Designing a nanobody against a DUF3168 domain

How does a binder grip an exposed set of β-strands crowded with charged side chains? Water already suits those groups well, so a binder that covers them must offer packing, hydrogen bonds or opposite charges in return. Such a site is found on this target, a DUF3168 domain-containing protein from Alphaproteobacteria.

Target sequence: MQIVTQILQLAGPRAEFLRHSERPWSSATFAGARHTVALTFQGNEAIEAGEQFIEALADHEFVIPGHLVADAALRGSDHVNGAPPRLSVEIEILLLDDI

Starting nanobody: EVQLVESGGGLVQPGGSLRLSCAASGFTFDDYDMYWVRQAPGKGLEWVATISYTGSFIYYVDSVKGRFTISRDNAKKSLYLQMNSLRAEDTAVYYCARDKDDDDSFNPDFFARLYRGQGTLVTVSS

Co-folded model of the target and the binder:
Amino acid sequence: MQIVTQILQLAGPRAEFLRHSERPWSSATFAGARHTVALTFQGNEAIEAGEQFIEALADHEFVIPGHLVADAALRGSDHVNGAPPRLSVEIEILLLDDI
Amino acid sequence: EVQLVESGGGLVQPGGSLRLSCAASGFTFDDYDMYWVRQAPGKGLEWVATISYTGSFIYYVDSVKGRFTISRDNAKKSLYLQMNSLRAEDTAVYYCARDKDDDDSFNPDFFARLYRGQGTLVTVSS
Repeated sequence: MQIVTQILQLAGPRAEFLRHSERPWSSATFAGARHTVALTFQGNEAIEAGEQFIEALADHEFVIPGHLVADAALRGSDHVNGAPPRLSVEIEILLLDDI
Repeated sequence: EVQLVESGGGLVQPGGSLRLSCAASGFTFDDYDMYWVRQAPGKGLEWVATISYTGSFIYYVDSVKGRFTISRDNAKKSLYLQMNSLRAEDTAVYYCARDKDDDDSFNPDFFARLYRGQGTLVTVSS
């Protein structure tokens, strides 16, 4: 659960957790899992926090004991107008087992 | 071909229990997170539970926490949902589901990204 917790810490208190999934991943040298995390940000202040989260994601150093975070990137986002407006964000993390 | 076959639905009184089963074939079951989703009469799909491919991560919708238990048996390629303390609001068609393989583009509709079986009907009524 550490990766989800650290994602939520980076996204801030206005982020709402929607989903988490994982799939096994391997290469000739490494093994691990590809994680997908979905978040939503409802309301204007939350949407600003979500946009800041997206910008921060590329430069953030995740530290997960026993693992290497090989990649963390935005898979996609969806902005829905309404009352309140909503930003949905999905990110993908490649988490390798520490050999 | 991906096949998911649900069973175990039926008519049950409030407070009763049912155990749903799903037999999976046509894919490497051990490599996929699995889901239960449901559709109440006249309503849209609702996500109910998730279990990761190793069983290490399990999630439930708030309305079923403490009452439902998702489990899997990778040797039997089977997914289960133990439903206890059933309520009228649990009446729905229940579907076993798996994520589709990689798509070309992001799709924010979670349910559009699932393979589902044909479902099994659970009716909770006096």

All structures here are computed, and each replacement's effect is inferred from the predicted interface, with nothing measured. Numbering runs sequentially along each chain and follows no antibody scheme. Each round alters the best nanobody so far, called the reference, and is compared with it.

1. Q: Binder Phe57, in CDR2, lies against target Met1, His20 and Glu22. What does Phe57Val do? A: It is predicted to impair binding severely and is dropped. No reliable pose emerges. Valine is hydrophobic too, but probably too short to cover the surface that the ring spans.

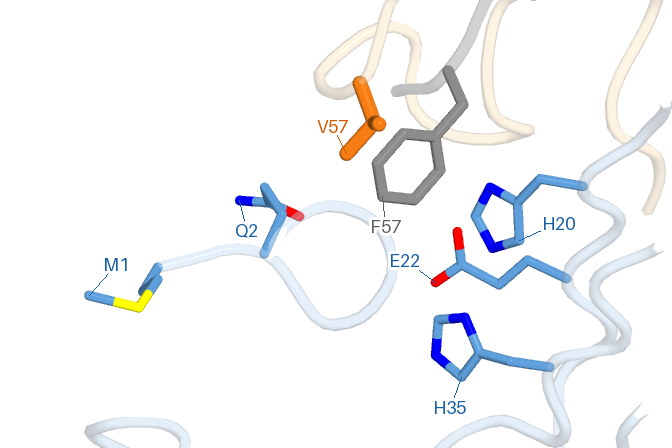
Phe57Val near target Met1, His20 and Glu22, with the old side chain gray, the new one orange and target residues blue. Only one of the repeated predictions is pictured each time, with dashes for its possible hydrogen bonds; the text counts only contacts that most of the models share.

2. Q: Binder Asp102, in CDR3, has no steady partner on the target. Does lengthening it with Asp102Glu matter? A: Predicted binding is about the same, so the reference stays. Glu102 forms a salt bridge with target Arg23, which may only repay the cost of ordering and desolvating the two side chains.

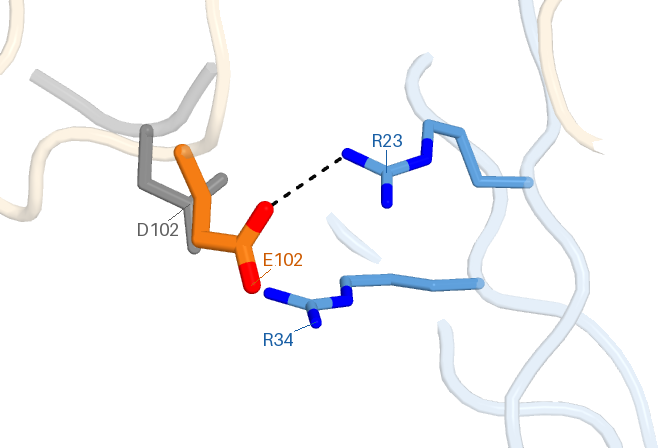
Asp102Glu with target Arg23 and Arg34.

3. Q: Binder Ser105, also in CDR3, makes no lasting target contact. What follows from Ser105Glu? A: The predicted effect is neutral, and serine is retained. The glutamate finds no partner either and presumably stays in water.

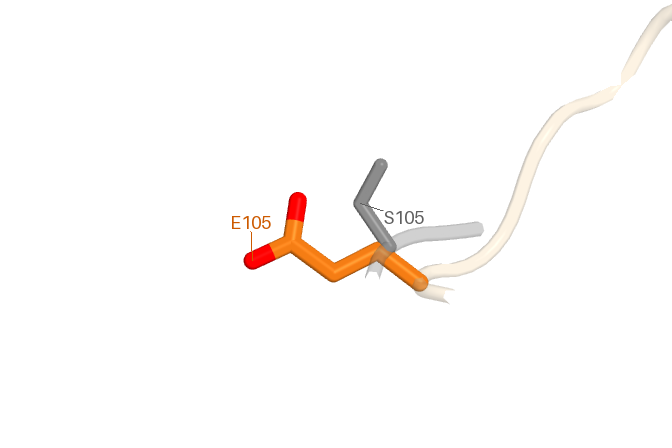
Ser105Glu, with no target residue near enough to draw.

4. Q: Binder Asp99, in CDR3, just grazes target Ser21. How does Asp99Glu fare? A: It is predicted to improve binding and becomes the reference. Glu99 brushes target Ser21 and Arg75. Elsewhere, binder Asp101 gains a salt bridge with target Arg23 and binder Phe57 settles against target Ser21, while binder Ser52 stops packing against target Glu22 and binder Asp102 nears the like charge of target Glu92. Since Glu99 itself touches so little, the benefit may come from these surrounding adjustments.

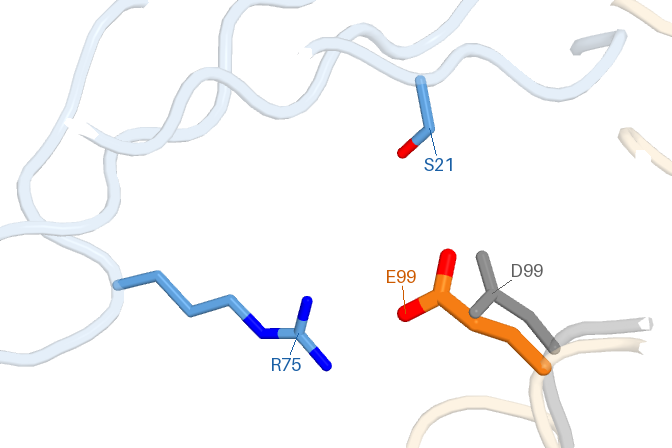
Asp99Glu beside target Ser21 and Arg75.

5. Q: Binder Tyr59, in CDR2, contacts target Met1, Phe17 and His20, hydrogen bonding to the histidine. Binder Asp102 now pairs with target Arg75, close to Glu92. What about Tyr59Trp/Asp102Ile? A: This variant is predicted to bind far more weakly and is discarded. It cannot be placed with confidence. A bulkier ring may disturb the hydrogen bond, and isoleucine cannot form a salt bridge, but the two effects cannot be separated.

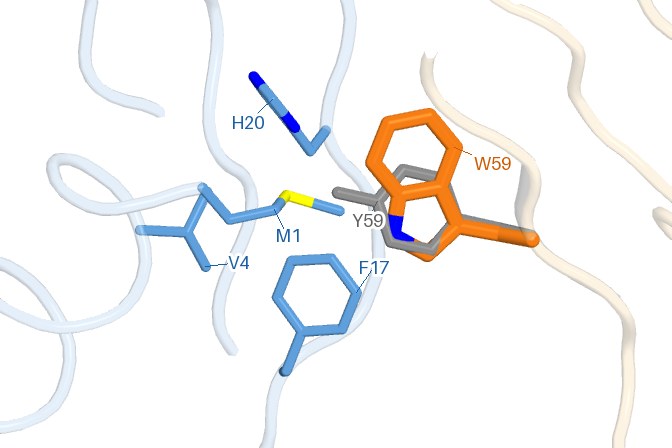
Tyr59Trp overlaid on the reference pose, with target Met1, Val4, Phe17 and His20.

6. Q: Binder Phe106, in CDR3, rests across target Arg75, Gly76, Ser77 and Glu90. How does this patch receive Phe106Glu? A: The predicted effect is strongly negative, so phenylalanine stays. The binding geometry becomes uncertain. A glycine in a strand leaves room for a flat ring to approach the backbone, and glutamate probably covers that spot poorly while bringing its charge near target Glu90.

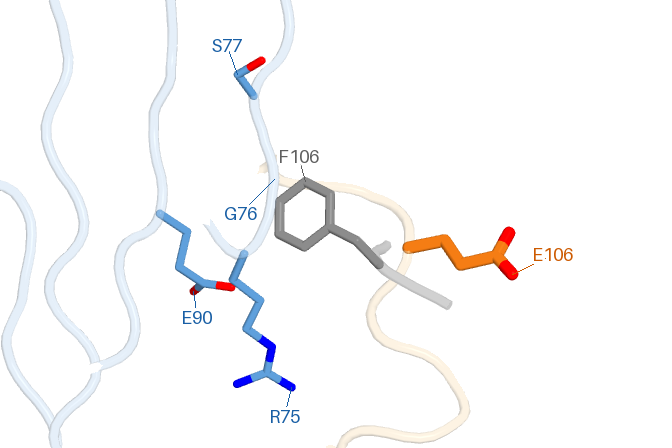
Phe106Glu with target Arg75, Gly76, Ser77 and Glu90.

7. Q: Binder Asp33, in CDR1, sits against target Ser21 and Glu22 and hydrogen bonds to the Glu22 backbone, despite their like charges. Binder Phe110, in CDR3, leans on target Arg19. What comes of Asp33Ser/Phe110Trp? A: The pair is expected to reduce affinity and is set aside. Ser33 keeps the hydrogen bond but loses the packing, and Trp110 still meets target Arg19. Binder Phe57 leaves target Ser21, while binder Ser52 returns to target Glu22. The lost packing is a plausible cause, though either replacement could contribute.

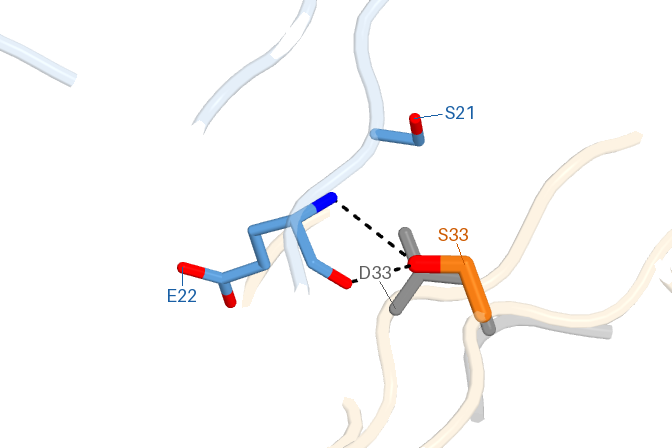
Asp33Ser beside target Ser21 and Glu22.

8. Q: Binder Tyr59 meets target Met1, Phe17 and His20, while binder Phe106 covers target Arg75 to Ser77 and Glu90. What happens with Tyr59Trp/Phe106Asn? A: Together they are predicted to impair binding greatly, and neither is kept. No dependable complex results. Two aromatic contacts change at once, so the share of each is unknown.

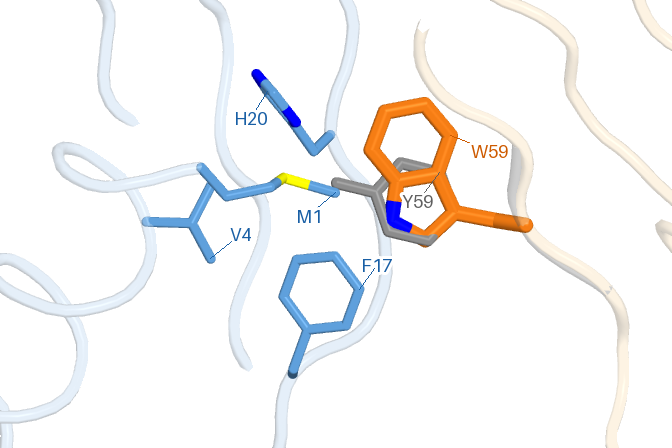
Tyr59Trp laid onto the reference pose, near target Met1, Val4, Phe17 and His20.

9. Q: What does Phe106Asn do alone, replacing the ring over target Arg75 to Ser77 and Glu90? A: It is expected to reduce affinity sharply, and the reference stands. The pose is again unresolved, so this replacement is enough to account for a large loss in round 8. Asparagine is uncharged, which suggests that losing the ring is costly even without repulsion.

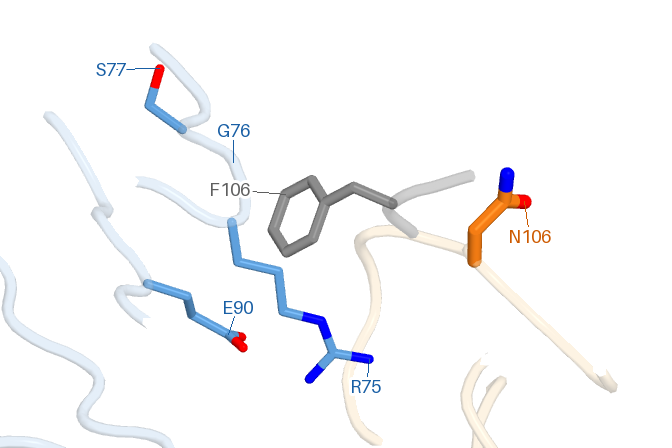
Phe106Asn overlaid on the reference pose, with target Arg75, Gly76, Ser77 and Glu90.

10. Q: Binder Tyr32, in CDR1, lies against target Arg23. What is the effect of Tyr32Trp? A: The nanobody is predicted to bind more tightly and becomes the new reference. Trp32 keeps the same partner, although binder Asp101 loses its salt bridge to that arginine. The broad, electron-rich indole probably offers the arginine more surface and a better cation–π interaction.

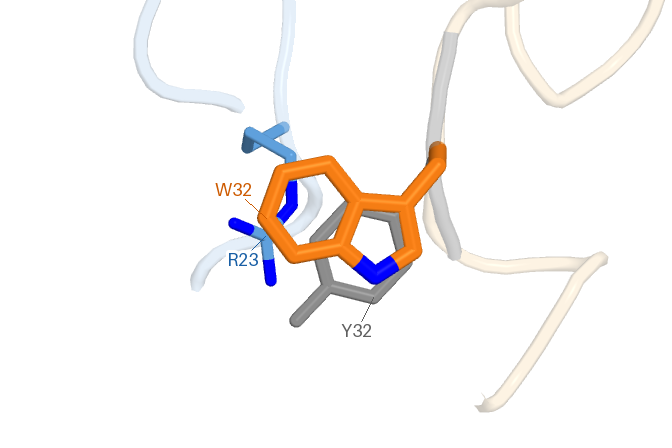
Tyr32Trp next to target Arg23.

11. Q: In this reference, binder Phe106 covers target Gly76, Ser77 and Glu90. How does Phe106Ser compare? A: A large negative effect is predicted, and serine is not adopted. There is no trustworthy pose to inspect. Like glutamate and asparagine, serine presumably cannot supply the flat surface of a ring.

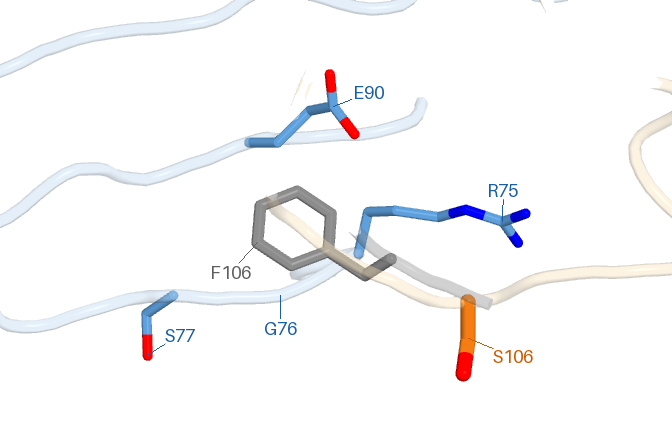
Phe106Ser with target Arg75, Gly76, Ser77 and Glu90.

12. Q: Binder Asp33 still presses on target Ser21 and Glu22, acid beside acid. What does Asp33Ser do by itself? A: It is predicted to impair binding, so aspartate remains. The hydrogen bond to the target Glu22 backbone survives, but the packing goes. Binder Phe57 again leaves target Ser21, and binder Glu99 approaches the like charge of target Glu90. Aspartate's fit appears to outweigh any repulsion it suffers.

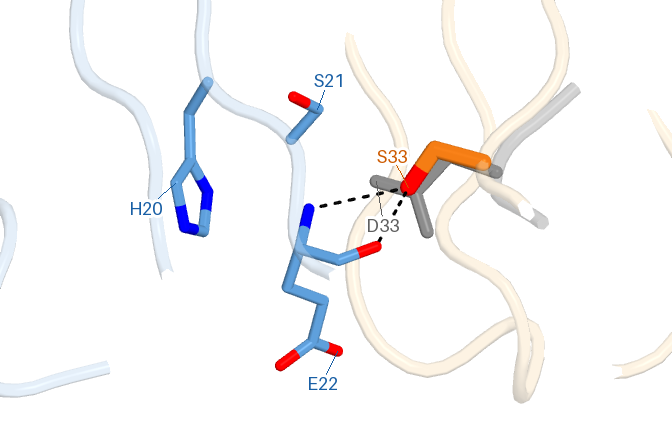
Asp33Ser with target His20, Ser21 and Glu22.

13. Q: Binder Tyr59 touches target Phe17 and hydrogen bonds to His20, and binder Phe106 lies over target Gly76, Ser77 and Glu90. Where does Tyr59Asp/Phe106Tyr lead? A: The variant is predicted to bind much more weakly and goes no further. Its placement on the target is uncertain. Removing the ring at 59 is chemically more drastic than adding a hydroxyl at 106, but this round alone cannot assign the loss.

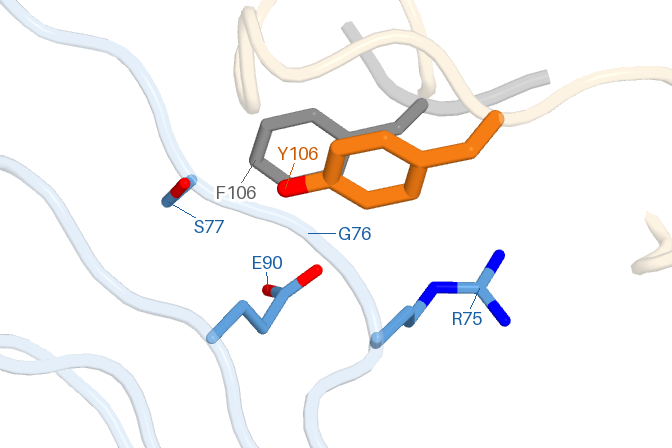
Phe106Tyr near target Arg75, Gly76, Ser77 and Glu90.

14. Q: Binder Trp32 rests on target Arg23. What if Trp32Asp offers that arginine an opposite charge? A: The replacement is expected to reduce affinity, and tryptophan is kept. Asp32 does form the salt bridge. An exposed ion pair is apparently worth less here than a broad aromatic contact.

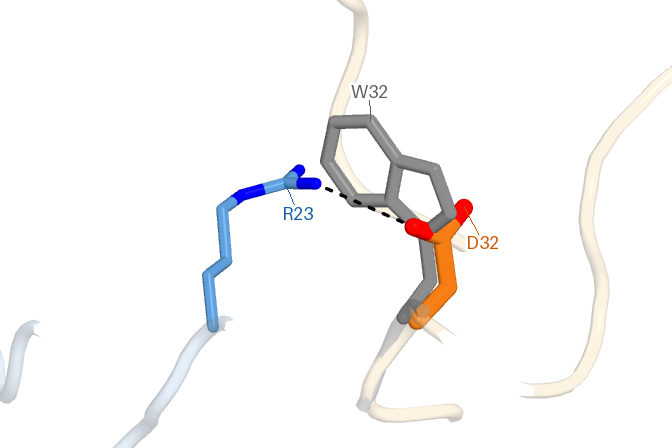
Trp32Asp next to target Arg23.

15. Q: Binder Asp31, in CDR1, touches target Pro24 and hydrogen bonds through its backbone to target Arg23. What does Asp31Ser bring? A: Expected affinity hardly moves, and the reference is unchanged. Serine preserves both contacts, probably because neither needs a carboxylate.

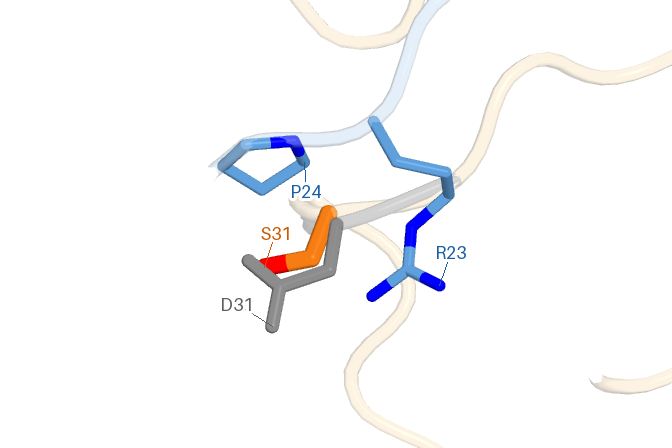
Asp31Ser with target Arg23 and Pro24.

16. Q: Binder Asp33 fits against target Ser21 and Glu22, and binder Pro108, in CDR3, against target Asp78. How does Asp33Ile/Pro108Thr turn out? A: Its predicted effect is heavily negative, so both replacements are dropped. No convincing pose is found. Isoleucine's side chain cannot hydrogen bond, and losing proline may loosen CDR3; either or both could be responsible.

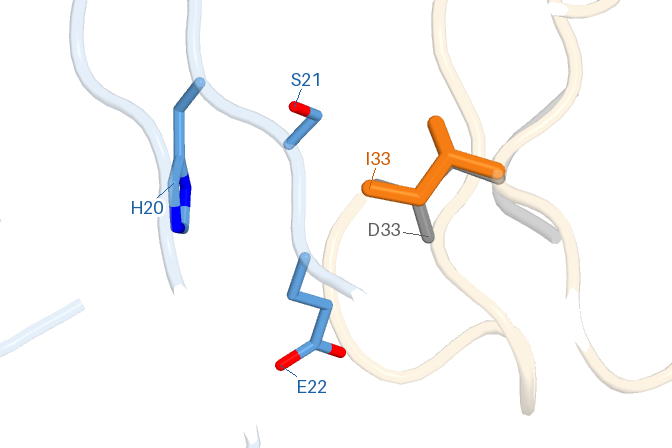
Asp33Ile laid onto the reference pose, with target His20, Ser21 and Glu22.

17. Q: Binder Gly55, in CDR2, has no steady target contact, while binder Phe106 covers target Gly76, Ser77 and Glu90. What results from Gly55Arg/Phe106Tyr? A: The pair is expected to enhance affinity and becomes the reference. Tyr106 covers the same patch plus target Arg75, whereas Arg55 finds no consistent partner. The contacts point toward tyrosine, but neither replacement is tested alone, so the credit stays with the pair. Tyrosine's acceptance here suggests that Tyr59Asp drives the loss in round 13.

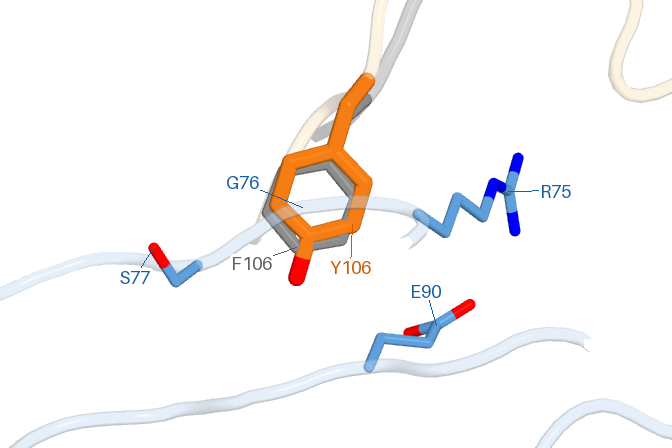
Phe106Tyr with target Arg75, Gly76, Ser77 and Glu90.

18. Q: Binder Glu99 only skims target Ser21. What does a ring do there, in Glu99Tyr? A: It is predicted to impair binding substantially, and glutamate stays. Tyr99 makes glancing contact with target Arg19, Ser21 and Glu90. Binder Phe57 trades target Ser21 for His35, and binder Ser52 gains a hydrogen bond to target Glu22. The bulky ring may shift the interface, though these contacts do not explain so large a loss.

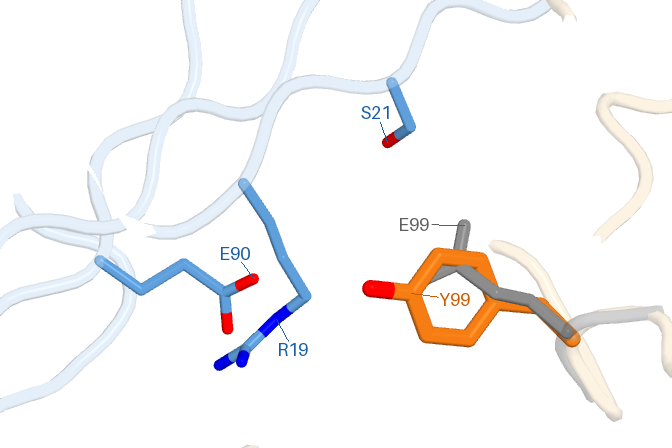
Glu99Tyr near target Arg19, Ser21 and Glu90.

The best design overall comes from round 17 and carries Tyr32Trp/Gly55Arg/Asp99Glu/Phe106Tyr. It is predicted to bind far more tightly than the starting nanobody, with a confidently modelled interface.

Final sequence: EVQLVESGGGLVQPGGSLRLSCAASGFTFDDWDMYWVRQAPGKGLEWVATISYTRSFIYYVDSVKGRFTISRDNAKKSLYLQMNSLRAEDTAVYYCAREKDDDDSYNPDFFARLYRGQGTLVTVSS

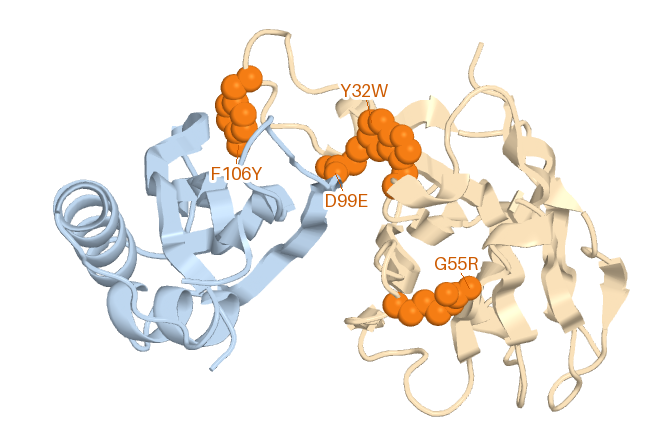
The whole final complex, with the target pale blue, the binder pale orange and side chains that differ from the start as orange spheres.

What does this target want from a binder? The predictions favor aromatic faces laid across its polar strands: tryptophan at binder position 32 against target Arg23, phenylalanine at 57 along target His20 to Glu22, and tyrosine or phenylalanine at 106 over target Arg75 to Ser77 and Glu90. Binder Tyr59, against target Phe17 and His20, also seems worth keeping, although it is only replaced in combination. Among the binder's polar positions, aspartate is favored over serine at 33, and glutamate over aspartate or tyrosine at 99. Positions 31, 102 and 105 tolerate the single replacements tried, and the separate value of binder Arg55 is unknown.

The predictions disfavor shrinking the ring at 57 to valine, putting a non-aromatic polar residue at 106, or placing a bulky ring at 99. They also caution against designing by charge alone, since neither making a salt bridge at 32 nor removing a like charge at 33 appears to repay the packing given up.